# Designing a minibinder for an ACT domain-containing protein

The target is an ACT domain-containing protein from Rhodospirillaceae.

Target sequence: MVLLEASTRRGFHEAVHDIAEAINAAGGWVVTHQFFSNRLASIAFELPARELAAFAAALGDLGVTLHQPVPDRGTEATEIAVQLSITFVQDGPDIRRDVPAFG

Starting binder: SDEEEEESIRLIKTLNNIAFFILYYAGYDDDEDGEVSLESIIERFKEKVKEVRKIKKTKEVKKKFSKLKDFIKRESGENEEVADELLDIVR

Structure prediction before any mutation:
Amino acid sequence: MVLLEASTRRGFHEAVHDIAEAINAAGGWVVTHQFFSNRLASIAFELPARELAAFAAALGDLGVTLHQPVPDRGTEATEIAVQLSITFVQDGPDIRRDVPAFG
Amino acid sequence: SDEEEEESIRLIKTLNNIAFFILYYAGYDDDEDGEVSLESIIERFKEKVKEVRKIKKTKEVKKKFSKLKDFIKRESGENEEVADELLDIVR
Repeated sequence: MVLLEASTRRGFHEAVHDIAEAINAAGGWVVTHQFFSNRLASIAFELPARELAAFAAALGDLGVTLHQPVPDRGTEATEIAVQLSITFVQDGPDIRRDVPAFG
Repeated sequence: SDEEEEESIRLIKTLNNIAFFILYYAGYDDDEDGEVSLESIIERFKEKVKEVRKIKKTKEVKKKFSKLKDFIKRESGENEEVADELLDIVR
């Protein structure tokens, strides 16, 4: 299991969407996710070990900053479990859209 | 064959990603965005299921399909009706 910590100034829904697309593009898939608040999310997923370094670079391109380097797995096709914790850094009003009204 | 099995597994992973988005956006539907058509994404899901059903169901393919069903059940949240629709499609 690989434990990754990251932060971003991007909006919560935009970042989650793009991270999930990046996981799938790397040949992985989401196993579960938990949103603790609009400031912290956790995504558990699997991907081929060889794709980990490219996935980490893709996060940087998406404006998601990893707090630690990732190991280079070379050509390993073995799927590995990753848990990614994302902190959403915001200084003003939440730019995420509101939950739909009931009424 | 191994090549057919790998393609089937890749398609199931794509189904999982589509299911993730369906369930995720069902919680933030019409009022939140309006740009995402849930019905069109569900049609993508149906089309991909049809592709997977045409491929031989090896032990590993069945295992991945079972994990997909478990994912849909686990991630349904308040969207049980949508999750049930997806589960019906993958039967």

All structures and binding outcomes here are computed predictions, and none has been measured.

## Helices 1 and 3

Q: What do Y24L in the binder's helix 1 and K67R in helix 3 do?

A: They are predicted to strengthen binding greatly, and this variant becomes the working design. Leucine gives up tyrosine's hydrogen bond to target H13 but still packs against H13, V16 and F35. Arginine stays on target W29 and gains a salt bridge to E46, while binder K64 loses its bridge to target E79. Either mutation could be responsible.

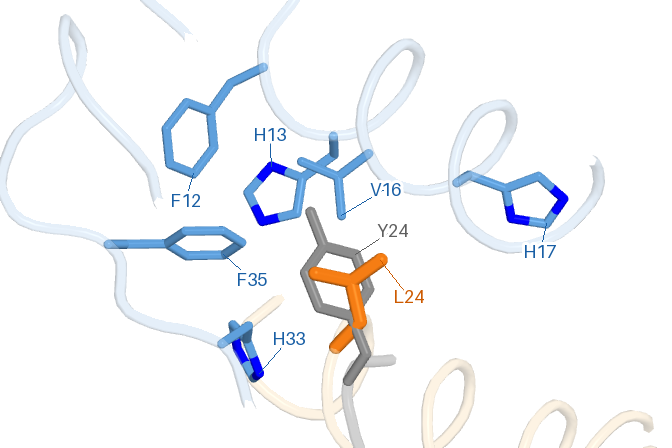
Y24L near target H13, V16 and F35, with the old side chain gray, the new one orange and target residues blue. Only one of the repeated predictions is pictured each time, with dashes for its possible hydrogen bonds; only those that persist from model to model count as bonds in the text.

Q: How do I12P, F20P and Y25F, all in helix 1, fare?

A: Predicted binding weakens sharply, and no reliable complex emerges. Binder F20 had rested on target V16, A20, V30 and H33, whereas I12 and Y25 only grazed the target. Prolines interrupt helical hydrogen bonding, so the variant probably distorts the helix as well as losing that ring.

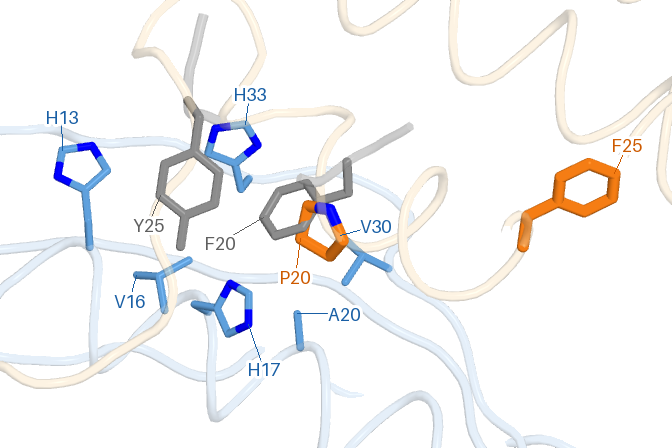
F20P and Y25F, laid onto the earlier pose, near target H13, V16, A20, V30 and H33.

Q: What about K13E in helix 1, Y28E in the following loop and F71Y in helix 3?

A: The set is predicted to weaken binding substantially. Binder K13 had a salt bridge to target E79 and hydrogen bonds to N24 and G27. Glutamate loses these and brings a like charge near E79, a plausible cause. The other mutations preserve their packing, and binder E28 adds a hydrogen bond to target H13.

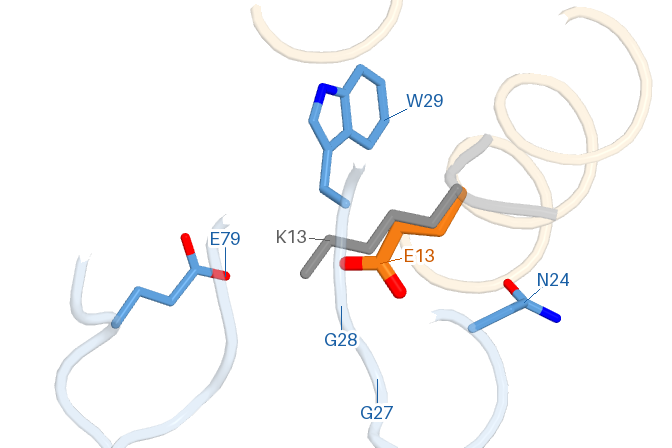
K13E beside target N24, G27, W29 and E79.

Q: What follows from L24E with K64R and R74F in helix 3?

A: A large loss of predicted binding follows. Glutamate abandons leucine's packing on target H13, V16 and F35, and its charge probably suits that largely nonpolar patch poorly. Phenylalanine cannot replace binder R74's hydrogen bond to the target V31 backbone. Binder R64 restores the bridge to target E79, but that does not rescue the variant.

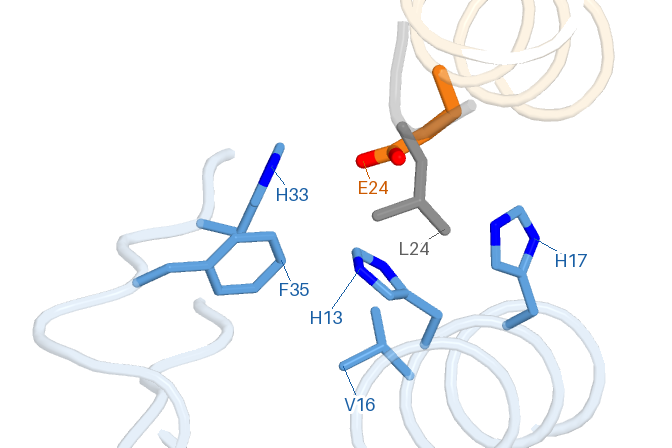
L24E near target H13, V16, H33 and F35.

## The middle of helix 1 and its surroundings

Q: What happens with D2K, F20A, K48V and S66K, spread over three helices?

A: They are predicted to weaken binding. Only position 20 contacts the target steadily, and alanine there reaches V30 but no longer V16, A20 or H33. Neighboring binder F21 also slips off target A20 and E21. Losing the ring is the likeliest explanation, though the other mutations could affect the fold.

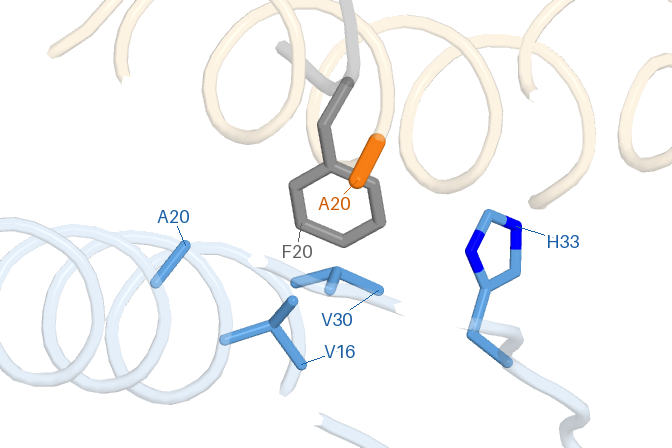
F20A facing target V16, A20, V30 and H33.

Q: How does the binder respond to K13R, N16D, K64G and R74Q?

A: Binding is predicted to weaken severely, with no dependable placement on the target. Binder K13, N16 and K64 had all leaned on target W29, while N16 and R74 hydrogen-bonded to the backbone of target V30 and V31, respectively. Aspartate lacks asparagine's donor group and glycine can loosen a helix, so several causes are possible.

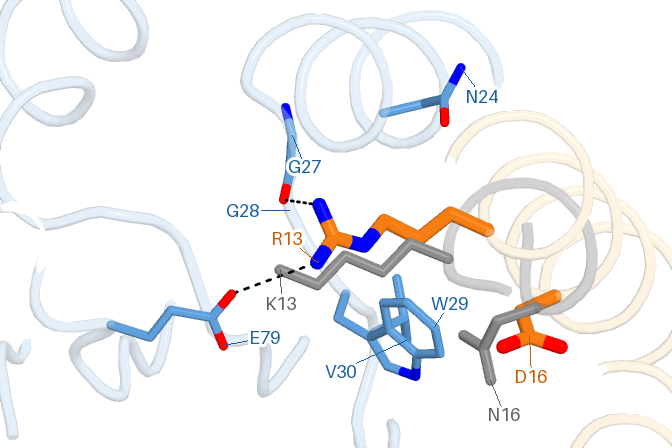
K13R and N16D near target N24, W29, V30 and E79.

Q: What is the effect of R67L and F71M, both in helix 3?

A: Predicted binding falls steeply. Leucine still touches target W29 but cannot form arginine's salt bridge to E46. Methionine only brushes target V31, where phenylalanine had covered V30 and V31. This strand seems to favor both the charge and the broad ring, although their contributions are not separated.

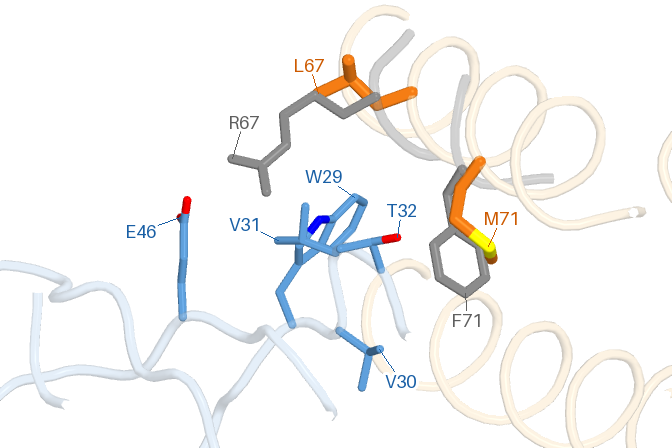
R67L and F71M beside target W29, V30, V31 and E46.

Q: Where do F20L and L24V, a helical turn apart, lead?

A: They are predicted to weaken binding greatly, and the binder's position becomes uncertain. The original side chains shared target V16 and between them covered H13, A20, V30, H33 and F35. Both replacements are hydrophobic but smaller, so together they may leave this surface underfilled.

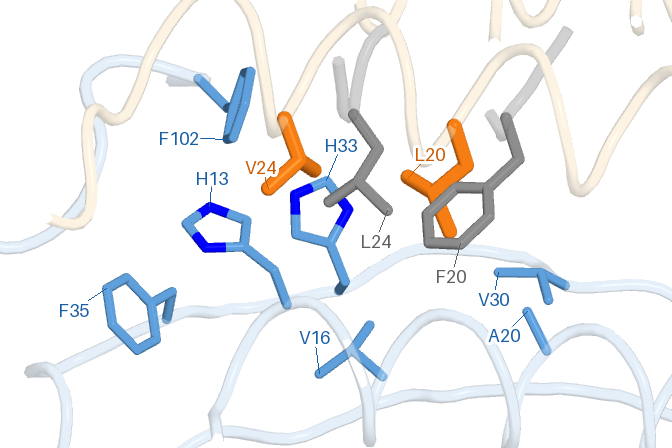
F20L and L24V near target V16, A20, V30, H33 and F35.

Q: How do L24Q, Y28A and K64L compare with the working design?

A: Their predicted binding is much weaker, and the binder shifts. Glutamine hydrogen-bonds to target H33 and packs on H33 and F35, but leaves H13 and V16. Alanine scarcely reaches target H13, while binder L64 stays on target W29. The new polar contact apparently cannot repay the lost packing.

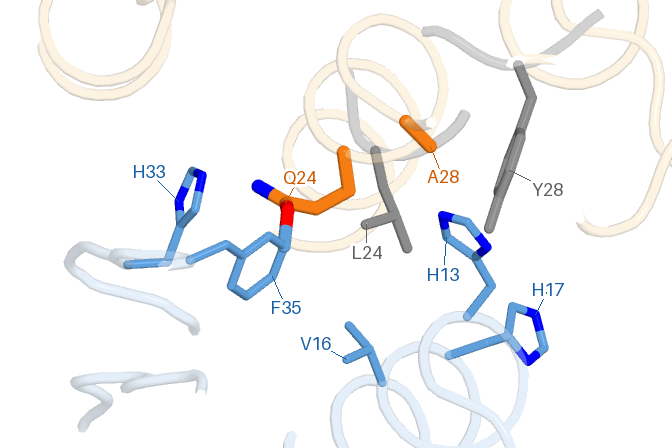
L24Q and Y28A near target H13, V16, H33 and F35.

Q: What comes of K13W, F20Y, R67K and F71L?

A: The combination is predicted to weaken binding drastically and yields no trustworthy pose. Tryptophan removes the charge that paired with target E79, tyrosine adds a hydroxyl near V16 and V30, lysine shortens the reach toward E46, and leucine removes the ring over V30 and V31. Any of these could contribute.

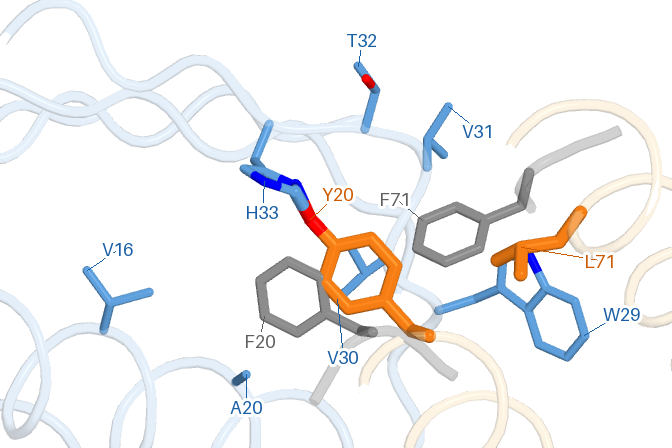
F20Y and F71L near target V16, A20, V30, V31 and H33.

Q: What do K13R and Y25F in helix 1 do as a pair?

A: They weaken predicted binding considerably. Arginine lies against target G27, G28 and W29 but loses lysine's hydrogen bonds and its bridge to E79. Binder F25 makes no lasting contact, and the pose moves. Retaining a positive charge at position 13 may not suffice if the geometry changes.

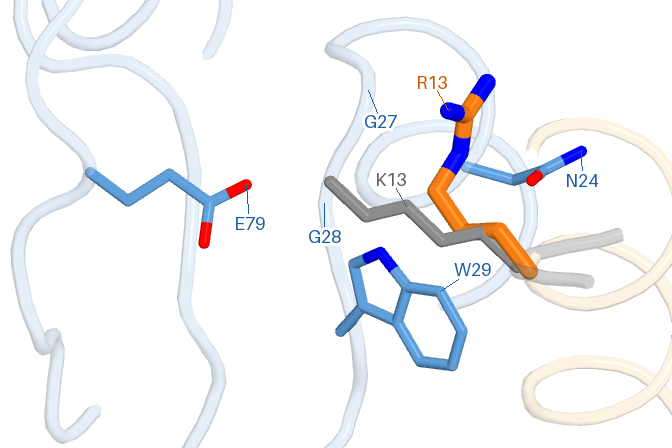
K13R beside target N24, G27, G28, W29 and E79.

## The end of helix 1 and the adjoining loop

Q: What results from L24V and Y25L in the helix, with D30E and D33P in the loop?

A: This variant is predicted to strengthen binding and becomes the working design. Valine packs on target F12, V16 and F35, while leucine settles on H13, which tyrosine had hardly touched. Binder F20 now reaches target I43, and binder Y28 meets target F35. Neither loop mutation makes steady contact. L24V fared poorly alongside F20L, so its value may depend on its neighbors.

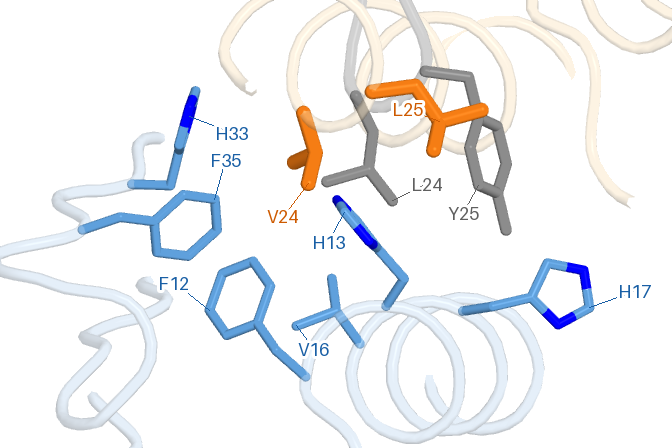
L24V and Y25L near target F12, H13, V16 and F35.

Q: How do the loop mutations D29P, D31F and G77A fare?

A: Predicted binding strengthens, and all three are carried into the working design. Where aspartate had no stable contact, binder F31 packs against target F12, S37, N38, I95 and R97. Binder G27, Y28 and E30 also engage target R97 or I95. The ring plausibly anchors the loop. Binder P29 only skims target H13 and A77 stays clear, but either may help shape the backbone.

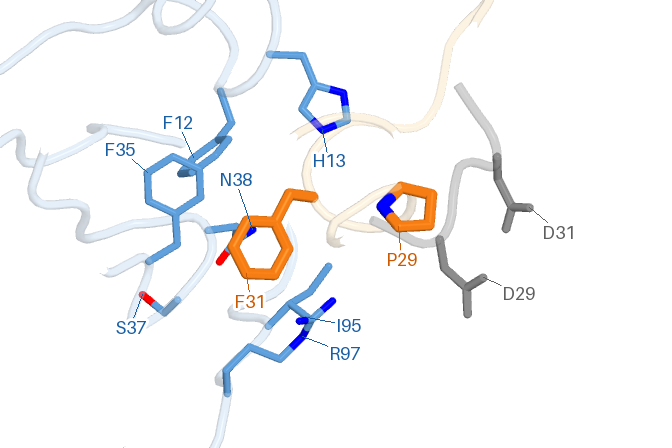
D31F and D29P near target F12, S37, N38, I95 and R97, with the old binder laid onto the new pose.

Q: What about N17Y in helix 1 with P29Q and F31R in the loop?

A: They are predicted to weaken binding markedly. Arginine loses all of F31's packing, perhaps repelled by target R97. Binder N17 had hydrogen-bonded to target N24 and the backbone of G28 and V30, but tyrosine lies toward target H17, A20 and E21. The pose shifts and binder K13 loses its salt bridge. Position 29 remains marginal.

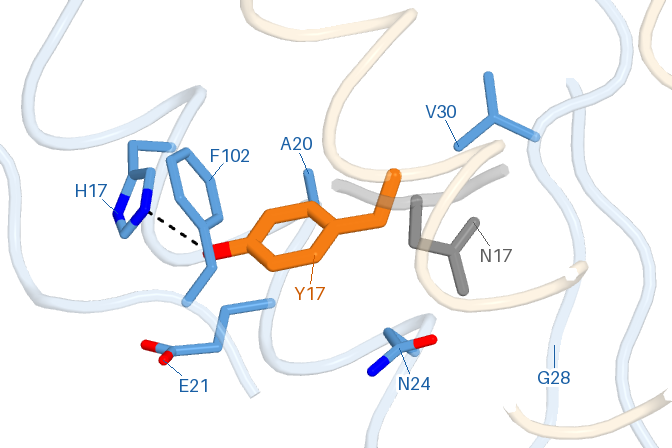
N17Y among target H17, A20, E21, N24, G28 and V30.

Q: What happens with the loop mutations P29N, E32H and E78W?

A: Predicted binding weakens by a wide margin. Binder E32 had hydrogen-bonded to the backbone of target F12, H13 and E14, a natural site for a carboxylate at the start of a helix. Histidine makes no steady contact, and neither does binder N29. Tryptophan trades the salt bridge with target R97 for packing on H33, Q34 and F35. The lost polar contacts probably outweigh that gain.

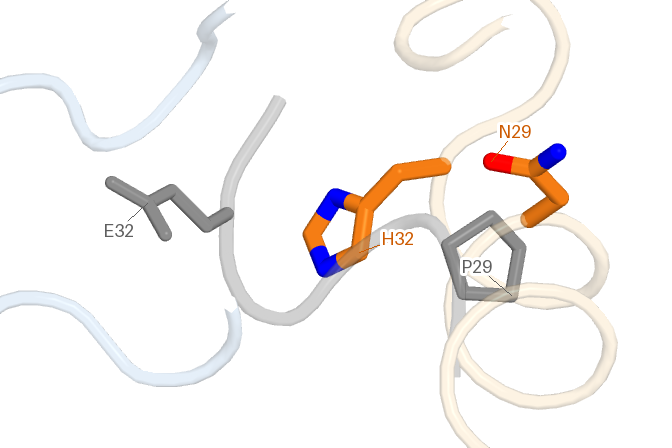
E32H and P29N, with the old binder laid onto the new pose and no target residue close enough to draw.

## The loop and the helices around it

Q: How does the design respond to F20L, F31W, R67Q and E75Y?

A: A major weakening of binding is predicted. Leucine retains target V30 and H33 but loses V16, A20, F35 and I43. Tryptophan gains target H13 and F35 while leaving I95 and R97. Glutamine drops the bridge to target E46, and tyrosine in helix 3 keeps target H33 but loses T32. With losses so widespread, no single cause stands out.

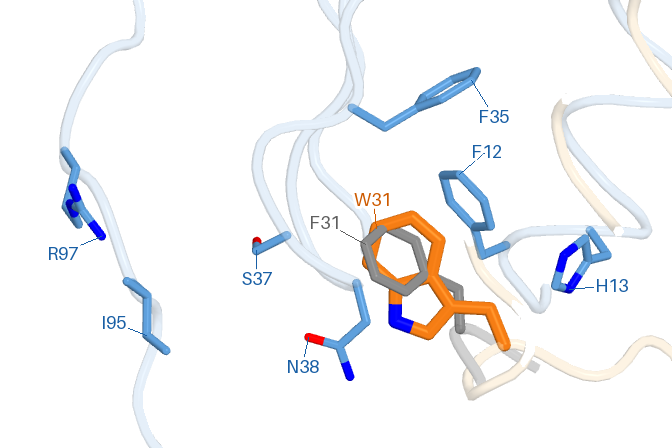
F31W near target F12, H13, F35, N38, I95 and R97.

Q: What do F31T, R67Y and F71I do together?

A: They are predicted to weaken binding heavily, leaving no credible docked arrangement. Threonine is probably too small to span target F12, I95 and R97. Tyrosine has no positive charge for target E46, and isoleucine replaces the flat ring on V30 and V31 with a branched chain that is less suited to a helix.

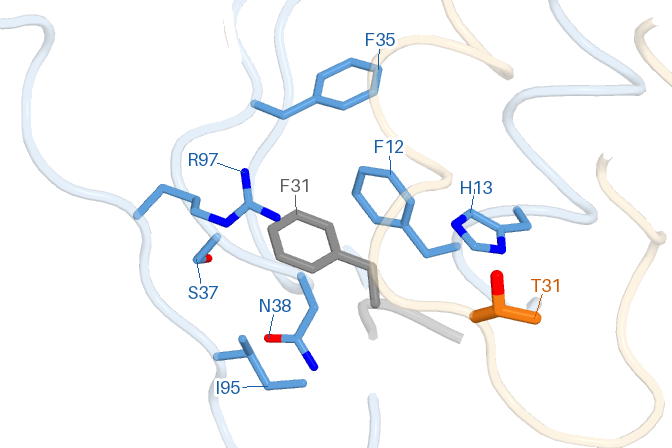
F31T, laid onto the earlier pose, near target F12, S37, N38, I95 and R97.

Q: What is the outcome of L25I, E32D and F71W?

A: Predicted binding is far weaker, although each mutation keeps its chemical class. Isoleucine nearly loses target H13. The shorter aspartate holds the target H13 backbone but no longer F12 or E14. Tryptophan hydrogen-bonds to the target V31 backbone but leaves V30. Length and shape appear to matter as well as chemistry.

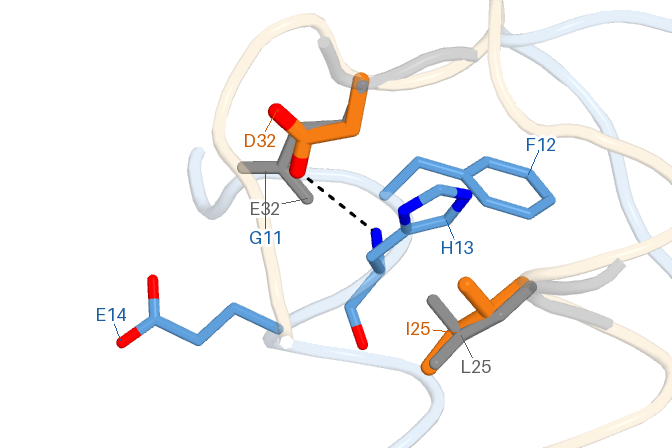
E32D and L25I beside target G11, F12, H13 and E14.

Q: What follows from N17Q, G27V, F71M and E78Q?

A: Binding is predicted to weaken substantially. Binder Q17 packs on target A20, E21 and N24 without asparagine's hydrogen bonds, suggesting that the shorter amide fits better. Methionine makes only glancing contact with target V30 and V31. Binder Q78 loses the bridge to target R97, though V27 preserves its backbone bond there. Binder K13 also parts from target E79.

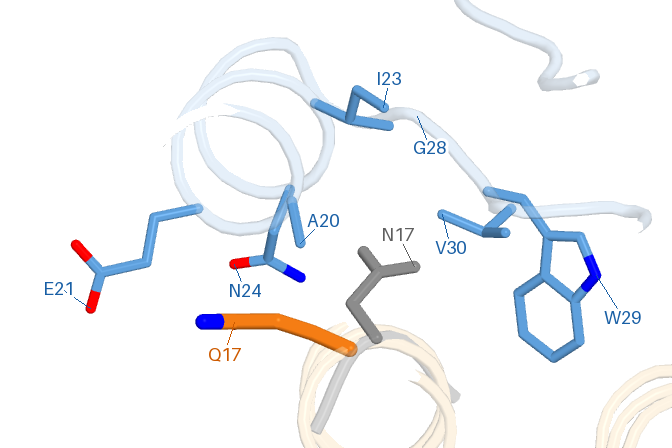
N17Q near target A20, E21, N24, G28, W29 and V30.

## The whole interface

The best design combines Y24V (by way of leucine), Y25L, D29P, D30E, D31F, D33P, K67R and G77A. It is predicted to bind much more strongly than the starting binder, with a confidently modelled interface.

Final binder: SDEEEEESIRLIKTLNNIAFFILVLAGYPEFEPGEVSLESIIERFKEKVKEVRKIKKTKEVKKKFSRLKDFIKRESAENEEVADELLDIVR

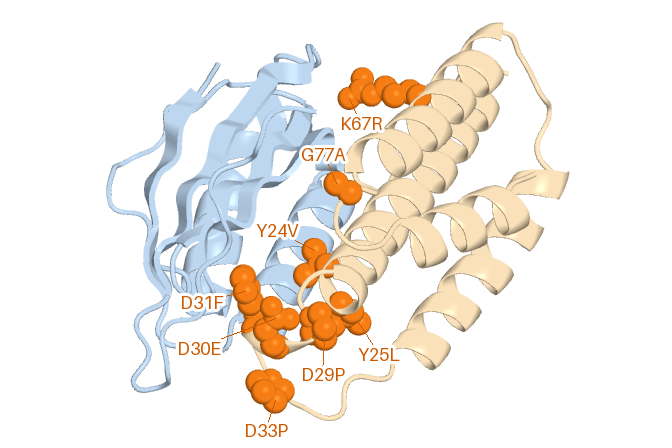
The final complex, with the target pale blue, the binder pale orange and side chains that differ from the start as orange spheres.

The predictions favor phenylalanines at three binder positions: F20 over target V16, A20, V30 and H33, F31 among target F12, I95 and R97, and F71 on target V30 and V31. Compact hydrophobic residues at binder positions 24 and 25 cover target V16, F35 and H13.

Around this packing, the models favor polar side chains with the right reach. Binder K13, R67 and E78 pair with target E79, E46 and R97, respectively. Binder N16, N17 and R74 hydrogen-bond to the target backbone from G28 to V31, binder E75 holds target T32 and H33, and binder E32 caps the target helix at F12 to E14.

Because mutations came in groups, these individual preferences remain inferences. The predictions argue against prolines within helix 1, polar residues at position 24, an acid facing target E79, and replacing the three phenylalanines. Even conservative swaps such as K13R, N17Q and E32D appear only in variants predicted to bind more weakly.